# Designing a Minibinder for a Hemerythrin HHE Protein, One Replacement at a Time

The target is the bacterial hemerythrin HHE cation-binding protein.

Target sequence: MTTITDIMAESHAGCDELLARAENLAAGEDWRNLTEVFDAFVVATEKHFSNEENILFPKTEGILPPGGPVEVMKFEHRQMRDLIANLREQLSEQDQTGFLGEIETLLILMQQHNMKEEQILYPMLDQILSDEVDPLVQQMDLT

Starting minibinder, 80 residues: SLPELVDLVEFRLYFLKGLPDKKVVDAADRLSDDVNNARTIREVIYHTENTIREVENLGVDDQIVDGALDRLKVVTERAR

This is the structural model for those sequences.
């Protein structure tokens, strides 16, 4: 059966691919294609964050301790949103050096963030949310 | 990489640090200190194994504790 881990890891892989493509296009100074790919990355990433923040994470209230792992993930979402805002400004200025430095920081942060979710948080949620997993997967899978 | 492993262990400990059982929280805090001072991956694994045993011996009946221990055991199983 499809789990929270399965669908969210697939979503991560999609976002990771777009970010890696954006890095390559910036290295080649392909600003037009970079804009298209970066916009797609932002849309996919914000959809992923919104599914977590508005659908998945609220189901942990009263189950996981306050100030625990969900709050760590929300904090990292804010950090990534800040990096994305910087990247958009650097893209608009065609600042290759600034963009490449910032996207490397985002790549590293996303890799660690996704590993925490895929190896730890999502398996915990698949275990502790039990009967709610199937409805949650259906609610997040296509939106 | 040692810093990445420490970060992943620390994240596992966030499941424990907010719980009401003081002995569980104290064990998590000690592991946090130990892994942040560790100089090698083997030291991180050693400290994690000790904490797993310590928390298991407390006999706490809590699904969050059980889940967190399962996540910590993944760290030690991958090293073997």

Every structure here is a computer model, and whether a replacement helps, hurts or leaves binding alone is likewise computed, not measured at the bench.

## p.Asp7Glu, p.Phe11Leu and p.Gly67Ser

Problem: In the binder's first helix, Asp7 hydrogen-bonds to the target's Gln112 and forms a salt bridge with its Lys116. Phe11 sits among target residues Pro69, Val72, Met73, Lys116, Ile120 and Leu121. Gly67, in helix 4, only grazes Met124 and Gln127. Would you expect p.Asp7Glu, p.Phe11Leu and p.Gly67Ser to destabilise the binder–target complex?

Solution: Yes, the complex is likely destabilised, and by a wide margin. The model no longer places the binder with confidence, so no new contacts can be read. Leucine lacks phenylalanine's ring, which may leave the greasy site less well filled, but the three replacements cannot be separated. The template stays as it was.

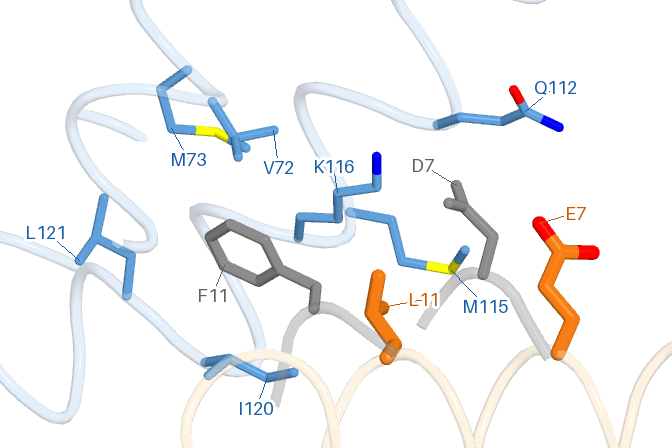
p.Phe11Leu and p.Asp7Glu near target residues Val72, Met73, Gln112, Lys116 and Ile120, with the old side chains gray, the new ones orange and the target blue. These views use one predicted model apiece and draw its polar contacts as dashes; the text counts only contacts that most of the models share.

## p.Tyr14Phe

Problem: Tyr14, also in helix 1, lies against the target's Gly68, Pro69 and Val72. Phenylalanine keeps the ring and drops the hydroxyl. Would p.Tyr14Phe be a step backward for this binder?

Solution: Yes, predicted binding worsens greatly, and the binder's placement becomes uncertain. The missing hydroxyl is the only chemical difference, so a polar group may matter here. Still, the template's contacts show no hydrogen bond from Tyr14 and don't explain so large a drop. The template is kept.

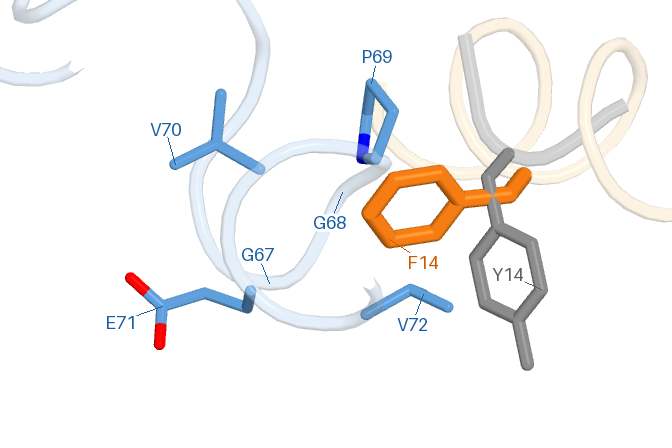
p.Tyr14Phe, laid onto the template's pose, beside target residues Gly68, Pro69 and Val72.

## p.Tyr14Phe, p.Asp70Glu and p.Arg71Ala

Problem: The position 14 replacement returns with two in helix 4. Asp70 merely brushes the target's Gln127. Arg71 does more: its side chain hydrogen-bonds to the backbone of Gln119 and lies against Ile120 and Met124. Does the trio weaken or strengthen binding to the target?

Solution: It weakens it, by a large predicted margin, again without a trustworthy pose. Alanine cannot make arginine's side-chain hydrogen bond, which may add to the trouble, but p.Tyr14Phe alone already had a similar forecast. The template does not change.

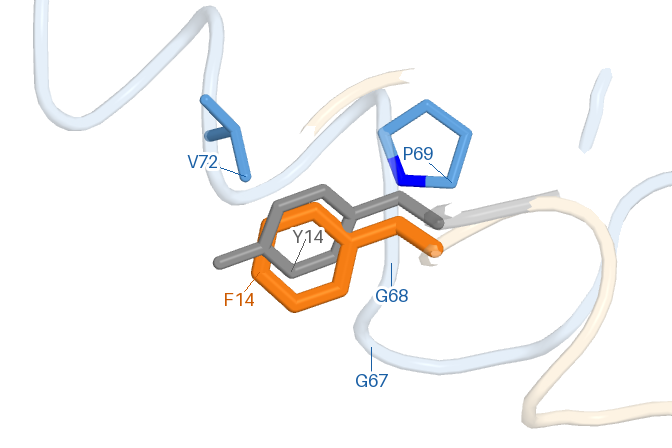
p.Tyr14Phe beside target residues Gly67, Gly68, Pro69 and Val72.

## p.Leu8Trp, p.Phe15Met and p.Gly18Val

Problem: Leu8 rests on the target's Met115 and Lys116. Phe15, two turns further along helix 1, contacts Leu64, Pro69, Ile120, Leu121 and Met124. Gly18, in the loop after the helix, just reaches Pro65. Would you expect these three replacements to destabilise the binder–target complex?

Solution: Yes, the complex is likely destabilised, strongly so, and the model cannot settle on an arrangement. Tryptophan is much bulkier than leucine, and methionine gives up an aromatic ring amid greasy target residues. Either could plausibly hurt; neither is isolated. The template carries on unchanged.

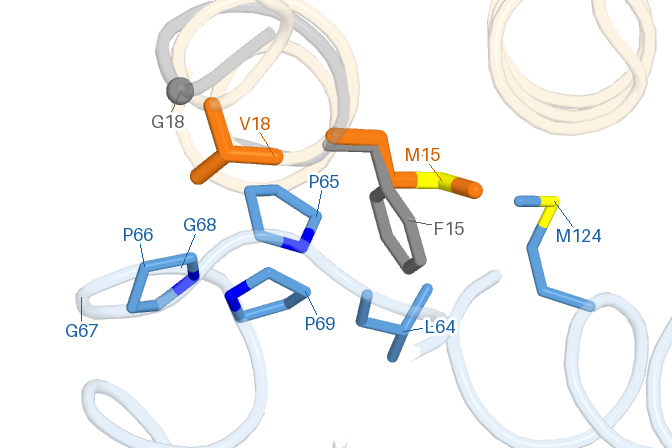
p.Phe15Met and p.Gly18Val, laid onto the template's pose, near target residues Leu64, Pro65, Pro69 and Met124.

## p.Leu8Met, p.Phe11Lys and p.Leu19Glu

Problem: Leu8 and Phe11 still hold the contacts described above. Leu19, in the loop, lightly meets the target's Pro65. Two of the three replacements bring in a charge. Would this set be a step backward for this binder?

Solution: Yes, binding is predicted to worsen sharply, with no reliable pose. A likely contributor is Lys11, which would put a positive charge among hydrophobic target residues and near the target's own Lys116. The set was tried only as a whole, so that remains an inference. The template is retained.

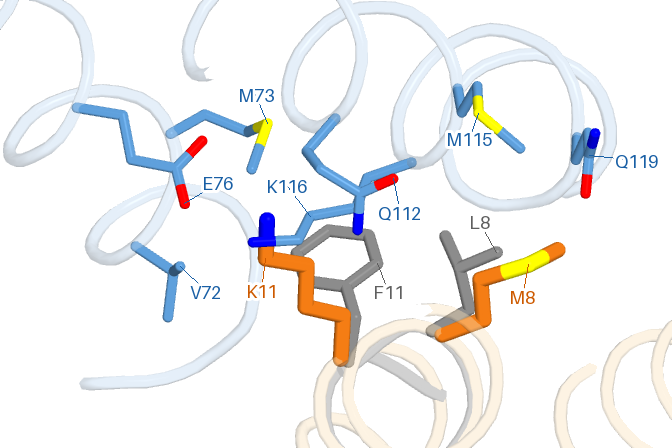
p.Phe11Lys and p.Leu8Met, laid onto the template's pose, near target residues Val72, Met73, Met115 and Lys116.

## p.Pro3Phe, p.Tyr14Glu and p.Thr76Val

Problem: Pro3, at the start of helix 1, and Thr76, in helix 4, make no lasting contact with the target. Tyr14 still lies on Gly68, Pro69 and Val72, and now gives way to a charged side chain. Does the trio weaken or strengthen binding to the target?

Solution: It strengthens it, according to the prediction, and this design becomes the new template. Glu14 keeps the same target neighbours as Tyr14, while Phe3 and Val76 gain none. Elsewhere, the backbone of Glu4 now hydrogen-bonds to the target's Gln112, and Asp7 rests on that residue too. These contacts may help, but which replacement brings them is unknown.

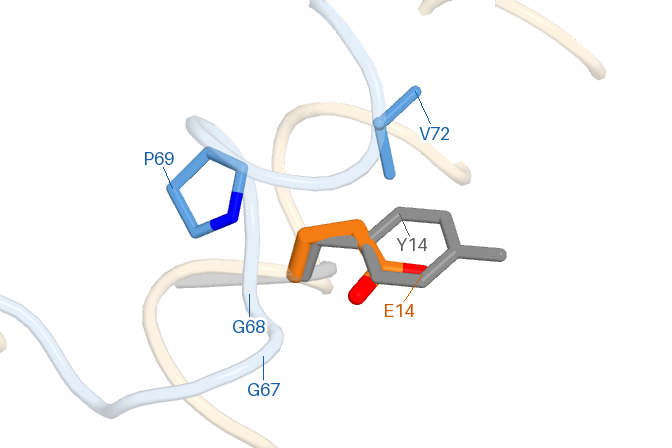
p.Tyr14Glu beside target residues Gly67, Gly68, Pro69 and Val72.

## p.Asp29Tyr, p.Gly67Leu and p.Asp70Glu

Problem: Asp29, in helix 2, is away from the target. In helix 4, Gly67 and Asp70 make only slight contact, Gly67 with Met124 and Gln127, Asp70 with Gln127. Would you expect these replacements to destabilise the binder–target complex?

Solution: Yes, the complex is likely destabilised. Leu67 does gain contact with the target's Met124, Gln127 and Ile128, yet Leu8 loses Lys116, and Asp7 comes close to the target's Glu76, where like charges should repel. That may offset the gain, though no single replacement can be blamed. The template stands.

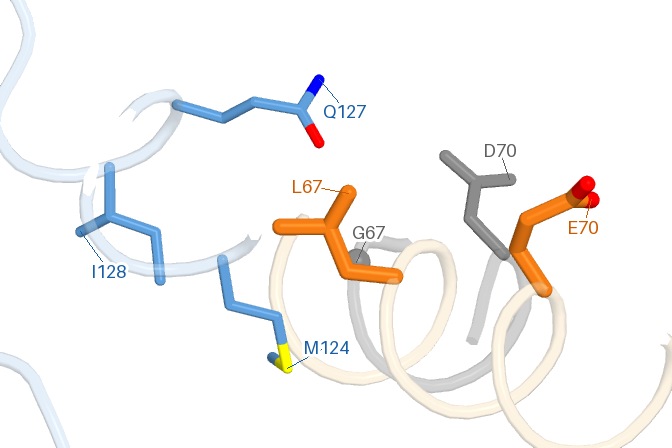
p.Gly67Leu and p.Asp70Glu near target residues Met124, Gln127 and Ile128.

## p.Asp21Tyr, p.Lys23Gly and p.Gly67Leu

Problem: Leucine at position 67 comes back with different partners. Asp21, in the loop, and Lys23, at the start of helix 2, both lack lasting target contact. Would this combination be a step backward for this binder?

Solution: No, a predicted step forward, and the trio joins the template. Leu67 again meets Met124, Gln127 and Ile128, while Tyr21 and Gly23 touch nothing on the target. Added greasy contact at position 67 is the likeliest visible reason, but the other two were never tested apart from it.

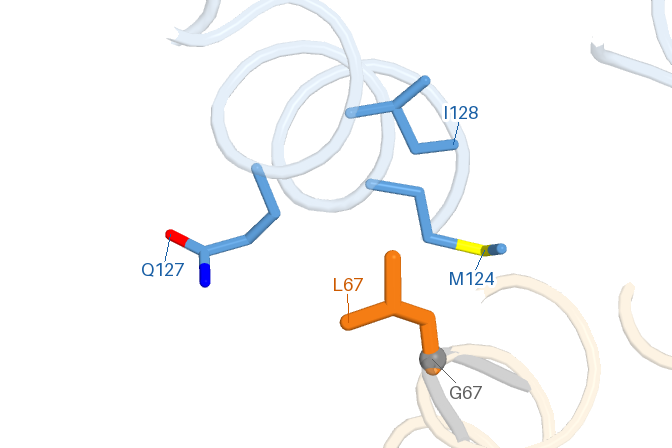
p.Gly67Leu near target residues Met124, Gln127 and Ile128.

## p.Arg12Ala

Problem: Arg12, in helix 1, lies against the target's Ile120. Alanine removes both its length and its charge. Does p.Arg12Ala weaken or strengthen binding to the target?

Solution: It strengthens it, by prediction, and Ala12 enters the template. Alanine still touches Ile120, and a small, uncharged side chain plausibly suits that greasy neighbour better. Nearby contacts shift as well: Glu4 and Asp7 give up their hydrogen bonds to Gln112, while Glu4 gains one to Gln111, Asp7 rests on Lys116 and Leu8 reaches Gln119.

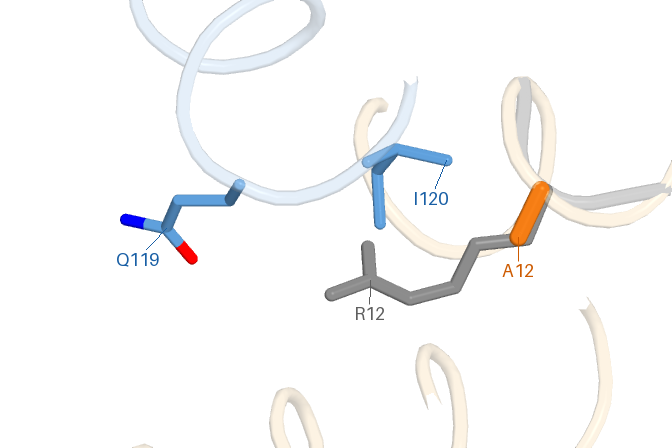
p.Arg12Ala beside target residues Gln119 and Ile120.

## p.Glu14Gln

Problem: Glu14 now lies against the target's Pro69 and Val72. Glutamine is nearly the same size but carries no charge. Would you expect p.Glu14Gln to destabilise the binder–target complex?

Solution: No, complex stability likely stays the same. Gln14 keeps both contacts, which suggests that the negative charge itself matters little here. The template keeps Glu14.

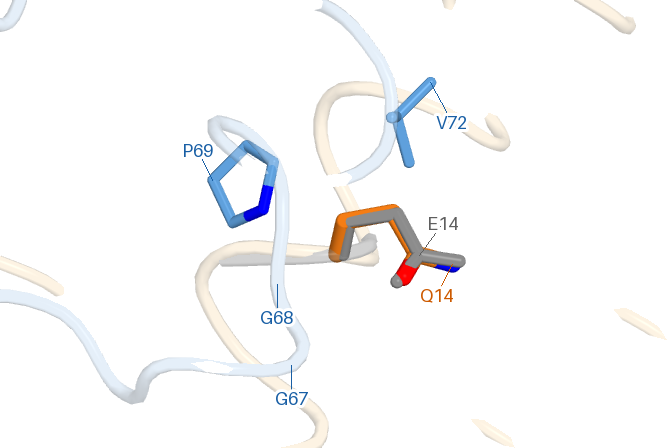
p.Glu14Gln beside target residues Gly68, Pro69 and Val72.

## p.Asp70Glu

Problem: In the current template, Asp70 of helix 4 has no lasting target contact. Glutamate keeps its charge and adds length. Would p.Asp70Glu, on its own, be a step backward for this binder?

Solution: No, more like standing still, the prediction says. Glu70 finds no target partner either, so a neutral result is unsurprising. Asp70 remains in the template.

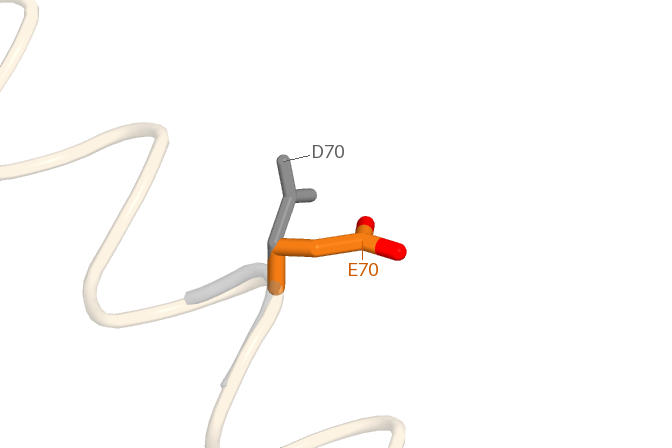
p.Asp70Glu, with no target residue close enough to be drawn.

## p.Leu19Arg

Problem: Leu19, in the loop after helix 1, now rests on the target's Pro65. Arginine is longer and positively charged. Does p.Leu19Arg weaken or strengthen binding to the target?

Solution: Neither; it's predicted to hold steady. Arg19 only skims Ile63 and Pro65, so the leucine's contact probably contributes little. The template keeps Leu19.

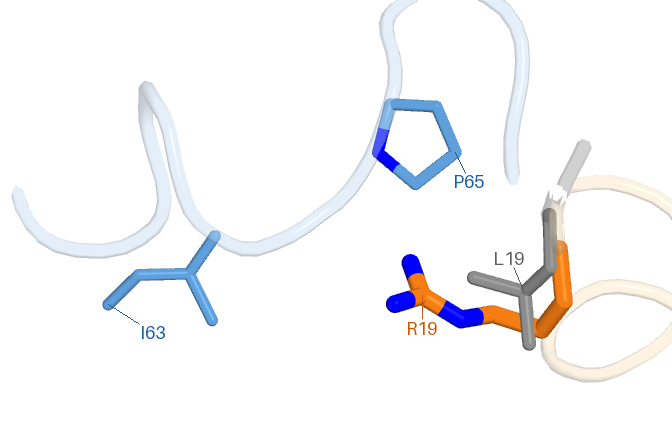
p.Leu19Arg near target residues Ile63 and Pro65.

## p.Glu4His, p.Asp7Gln and p.Leu8Phe

Problem: All three residues line helix 1. Glu4 hydrogen-bonds to the target's Gln111 and touches Met115, Asp7 holds a salt bridge with Lys116, and Leu8 lies on Met115, Lys116 and Gln119. Would you expect the trio to destabilise the binder–target complex?

Solution: Yes, the complex is likely destabilised. Phe8 keeps leucine's contacts, but His4 loses the hydrogen bond and barely meets Gln112, and uncharged Gln7 cannot form the salt bridge. Those losses are a reasonable explanation, though their shares are unknown. The template is unaltered.

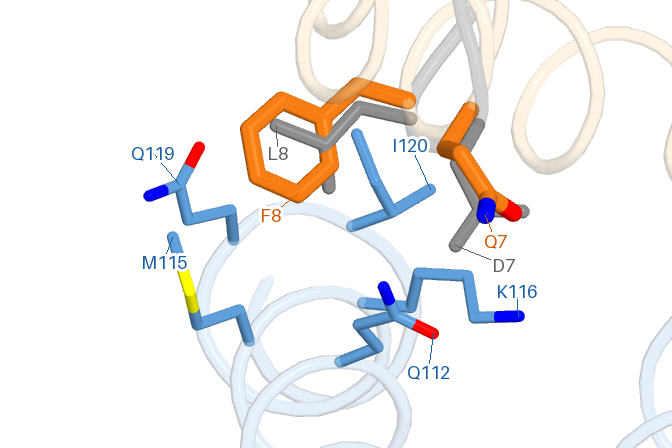
p.Leu8Phe and p.Asp7Gln near target residues Gln112, Met115, Lys116 and Gln119.

## p.Phe11Tyr, p.Ile64Met and p.Arg78Ala

Problem: Phe11 still fills its place among Pro69, Val72, Met73, Lys116, Ile120 and Leu121. In helix 4, Ile64 meets the target's Leu64 and Ile128, and Arg78 just touches Gln119. Would this set be a step backward for this binder?

Solution: No, more like standing still, as modelled. Tyr11 keeps phenylalanine's neighbours and its side chain adds a hydrogen bond to the backbone of Pro69. Met64 holds its contacts, Ala78 loses its faint one, and Leu19 lets go of Pro65. Small gains and losses may cancel. The template remains.

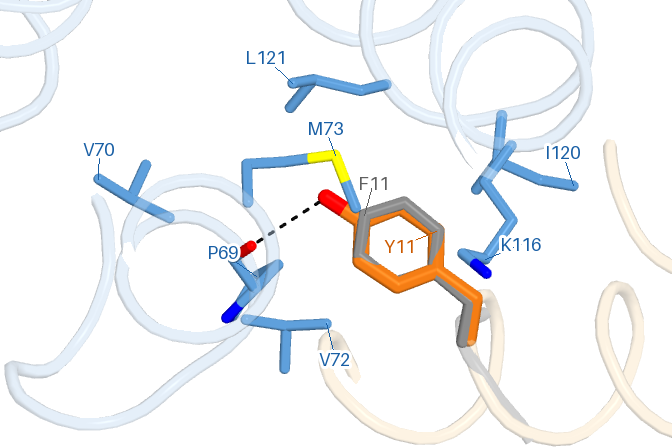
p.Phe11Tyr near target residues Pro69, Val72, Met73, Lys116 and Ile120.

## p.Glu10Asp, p.Glu14Tyr and p.Asp70Glu

Problem: Glu10 and Asp70 have no lasting target contact, and both replacements keep the negative charge. Glu14, on Pro69 and Val72, reverts to the original tyrosine. Does the trio weaken or strengthen binding to the target?

Solution: Neither; predicted binding is steady. Tyr14 touches Gly68 as well as Pro69 and Val72, and the other two still touch nothing. Tyrosine and glutamate both offer a polar group, which may be why they seem interchangeable in this background. The template is not replaced.

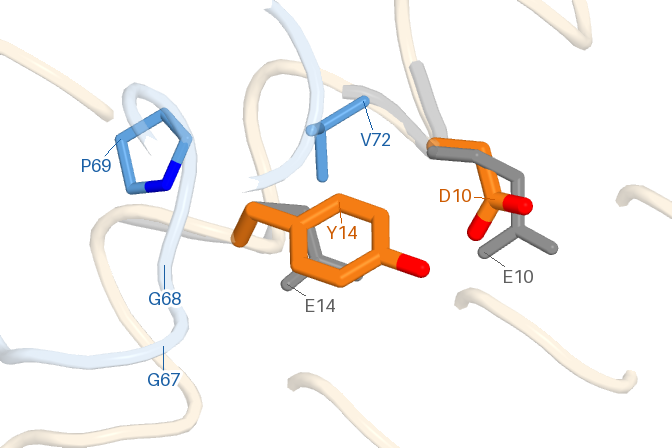
p.Glu14Tyr and p.Glu10Asp near target residues Gly68, Pro69 and Val72.

## p.Phe11Ile, p.Leu67Phe and p.Arg71Tyr

Problem: Phe11 is as before, Leu67 lies on Met124, Gln127 and Ile128, and Arg71 hydrogen-bonds to the backbone of Gln119 while touching Ile120, Pro123 and Met124. Here the aromatic ring moves from position 11 to position 67. Would you expect this to destabilise the binder–target complex?

Solution: Yes, the complex is likely destabilised, and severely. The binder sits differently: Phe67 takes over much of Phe11's old site, Ile11 meets only Ile120 and Pro123, and Tyr71 loses the hydrogen bond to Gln119. The ring's move may drive the shift, but the trio leaves this open. The template stands.

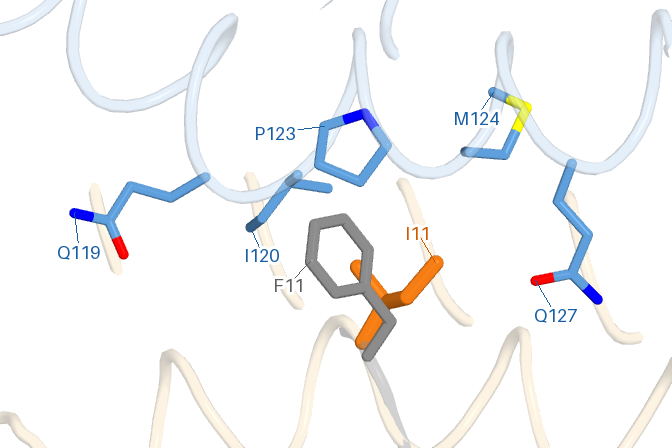
p.Phe11Ile near target residues Ile120, Pro123 and Met124, with the old binder laid onto the new pose.

## The best design

The overall best is the template reached with p.Arg12Ala. It also carries p.Pro3Phe, p.Tyr14Glu, p.Asp21Tyr, p.Lys23Gly, p.Gly67Leu and p.Thr76Val, and is predicted to bind far better than the starting design.

Final sequence: SLFELVDLVEFALEFLKGLPYKGVVDAADRLSDDVNNARTIREVIYHTENTIREVENLGVDDQIVDLALDRLKVVVERAR

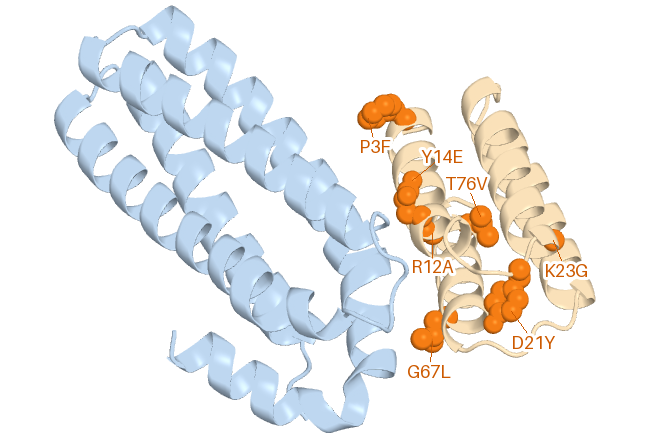
The whole final complex, target pale blue and binder pale orange, with the side chains that differ from the start as orange spheres.

## What this target wants from a binder

The predictions favor a first helix that sets greasy side chains against the target's Pro69, Val72, Met73, Ile120 and Leu121. Position 11 appears to want an aromatic ring: tyrosine held steady, while sets with leucine, isoleucine or lysine fell far behind. Phe15 and Leu8 are best kept, though their replacements were tried only in company. Position 12 favors small alanine over arginine, the clearest single gain.

Position 14 tolerates glutamate, glutamine or tyrosine; phenylalanine is the one to avoid, at least in the starting background. Near the target's Lys116, an acid at position 7 looks useful, and aspartate is the safer choice, since sets with glutamate or glutamine did worse.

On helix 4, Leu67 adds greasy contact but succeeded with only one set of partners. Arg71, with its hydrogen bond to Gln119, is worth keeping, although its loss was never tested alone. Positions 19 and 70 seem to matter little. Above all, avoid placing a positive charge in the greasy centre or shifting its aromatic ring elsewhere.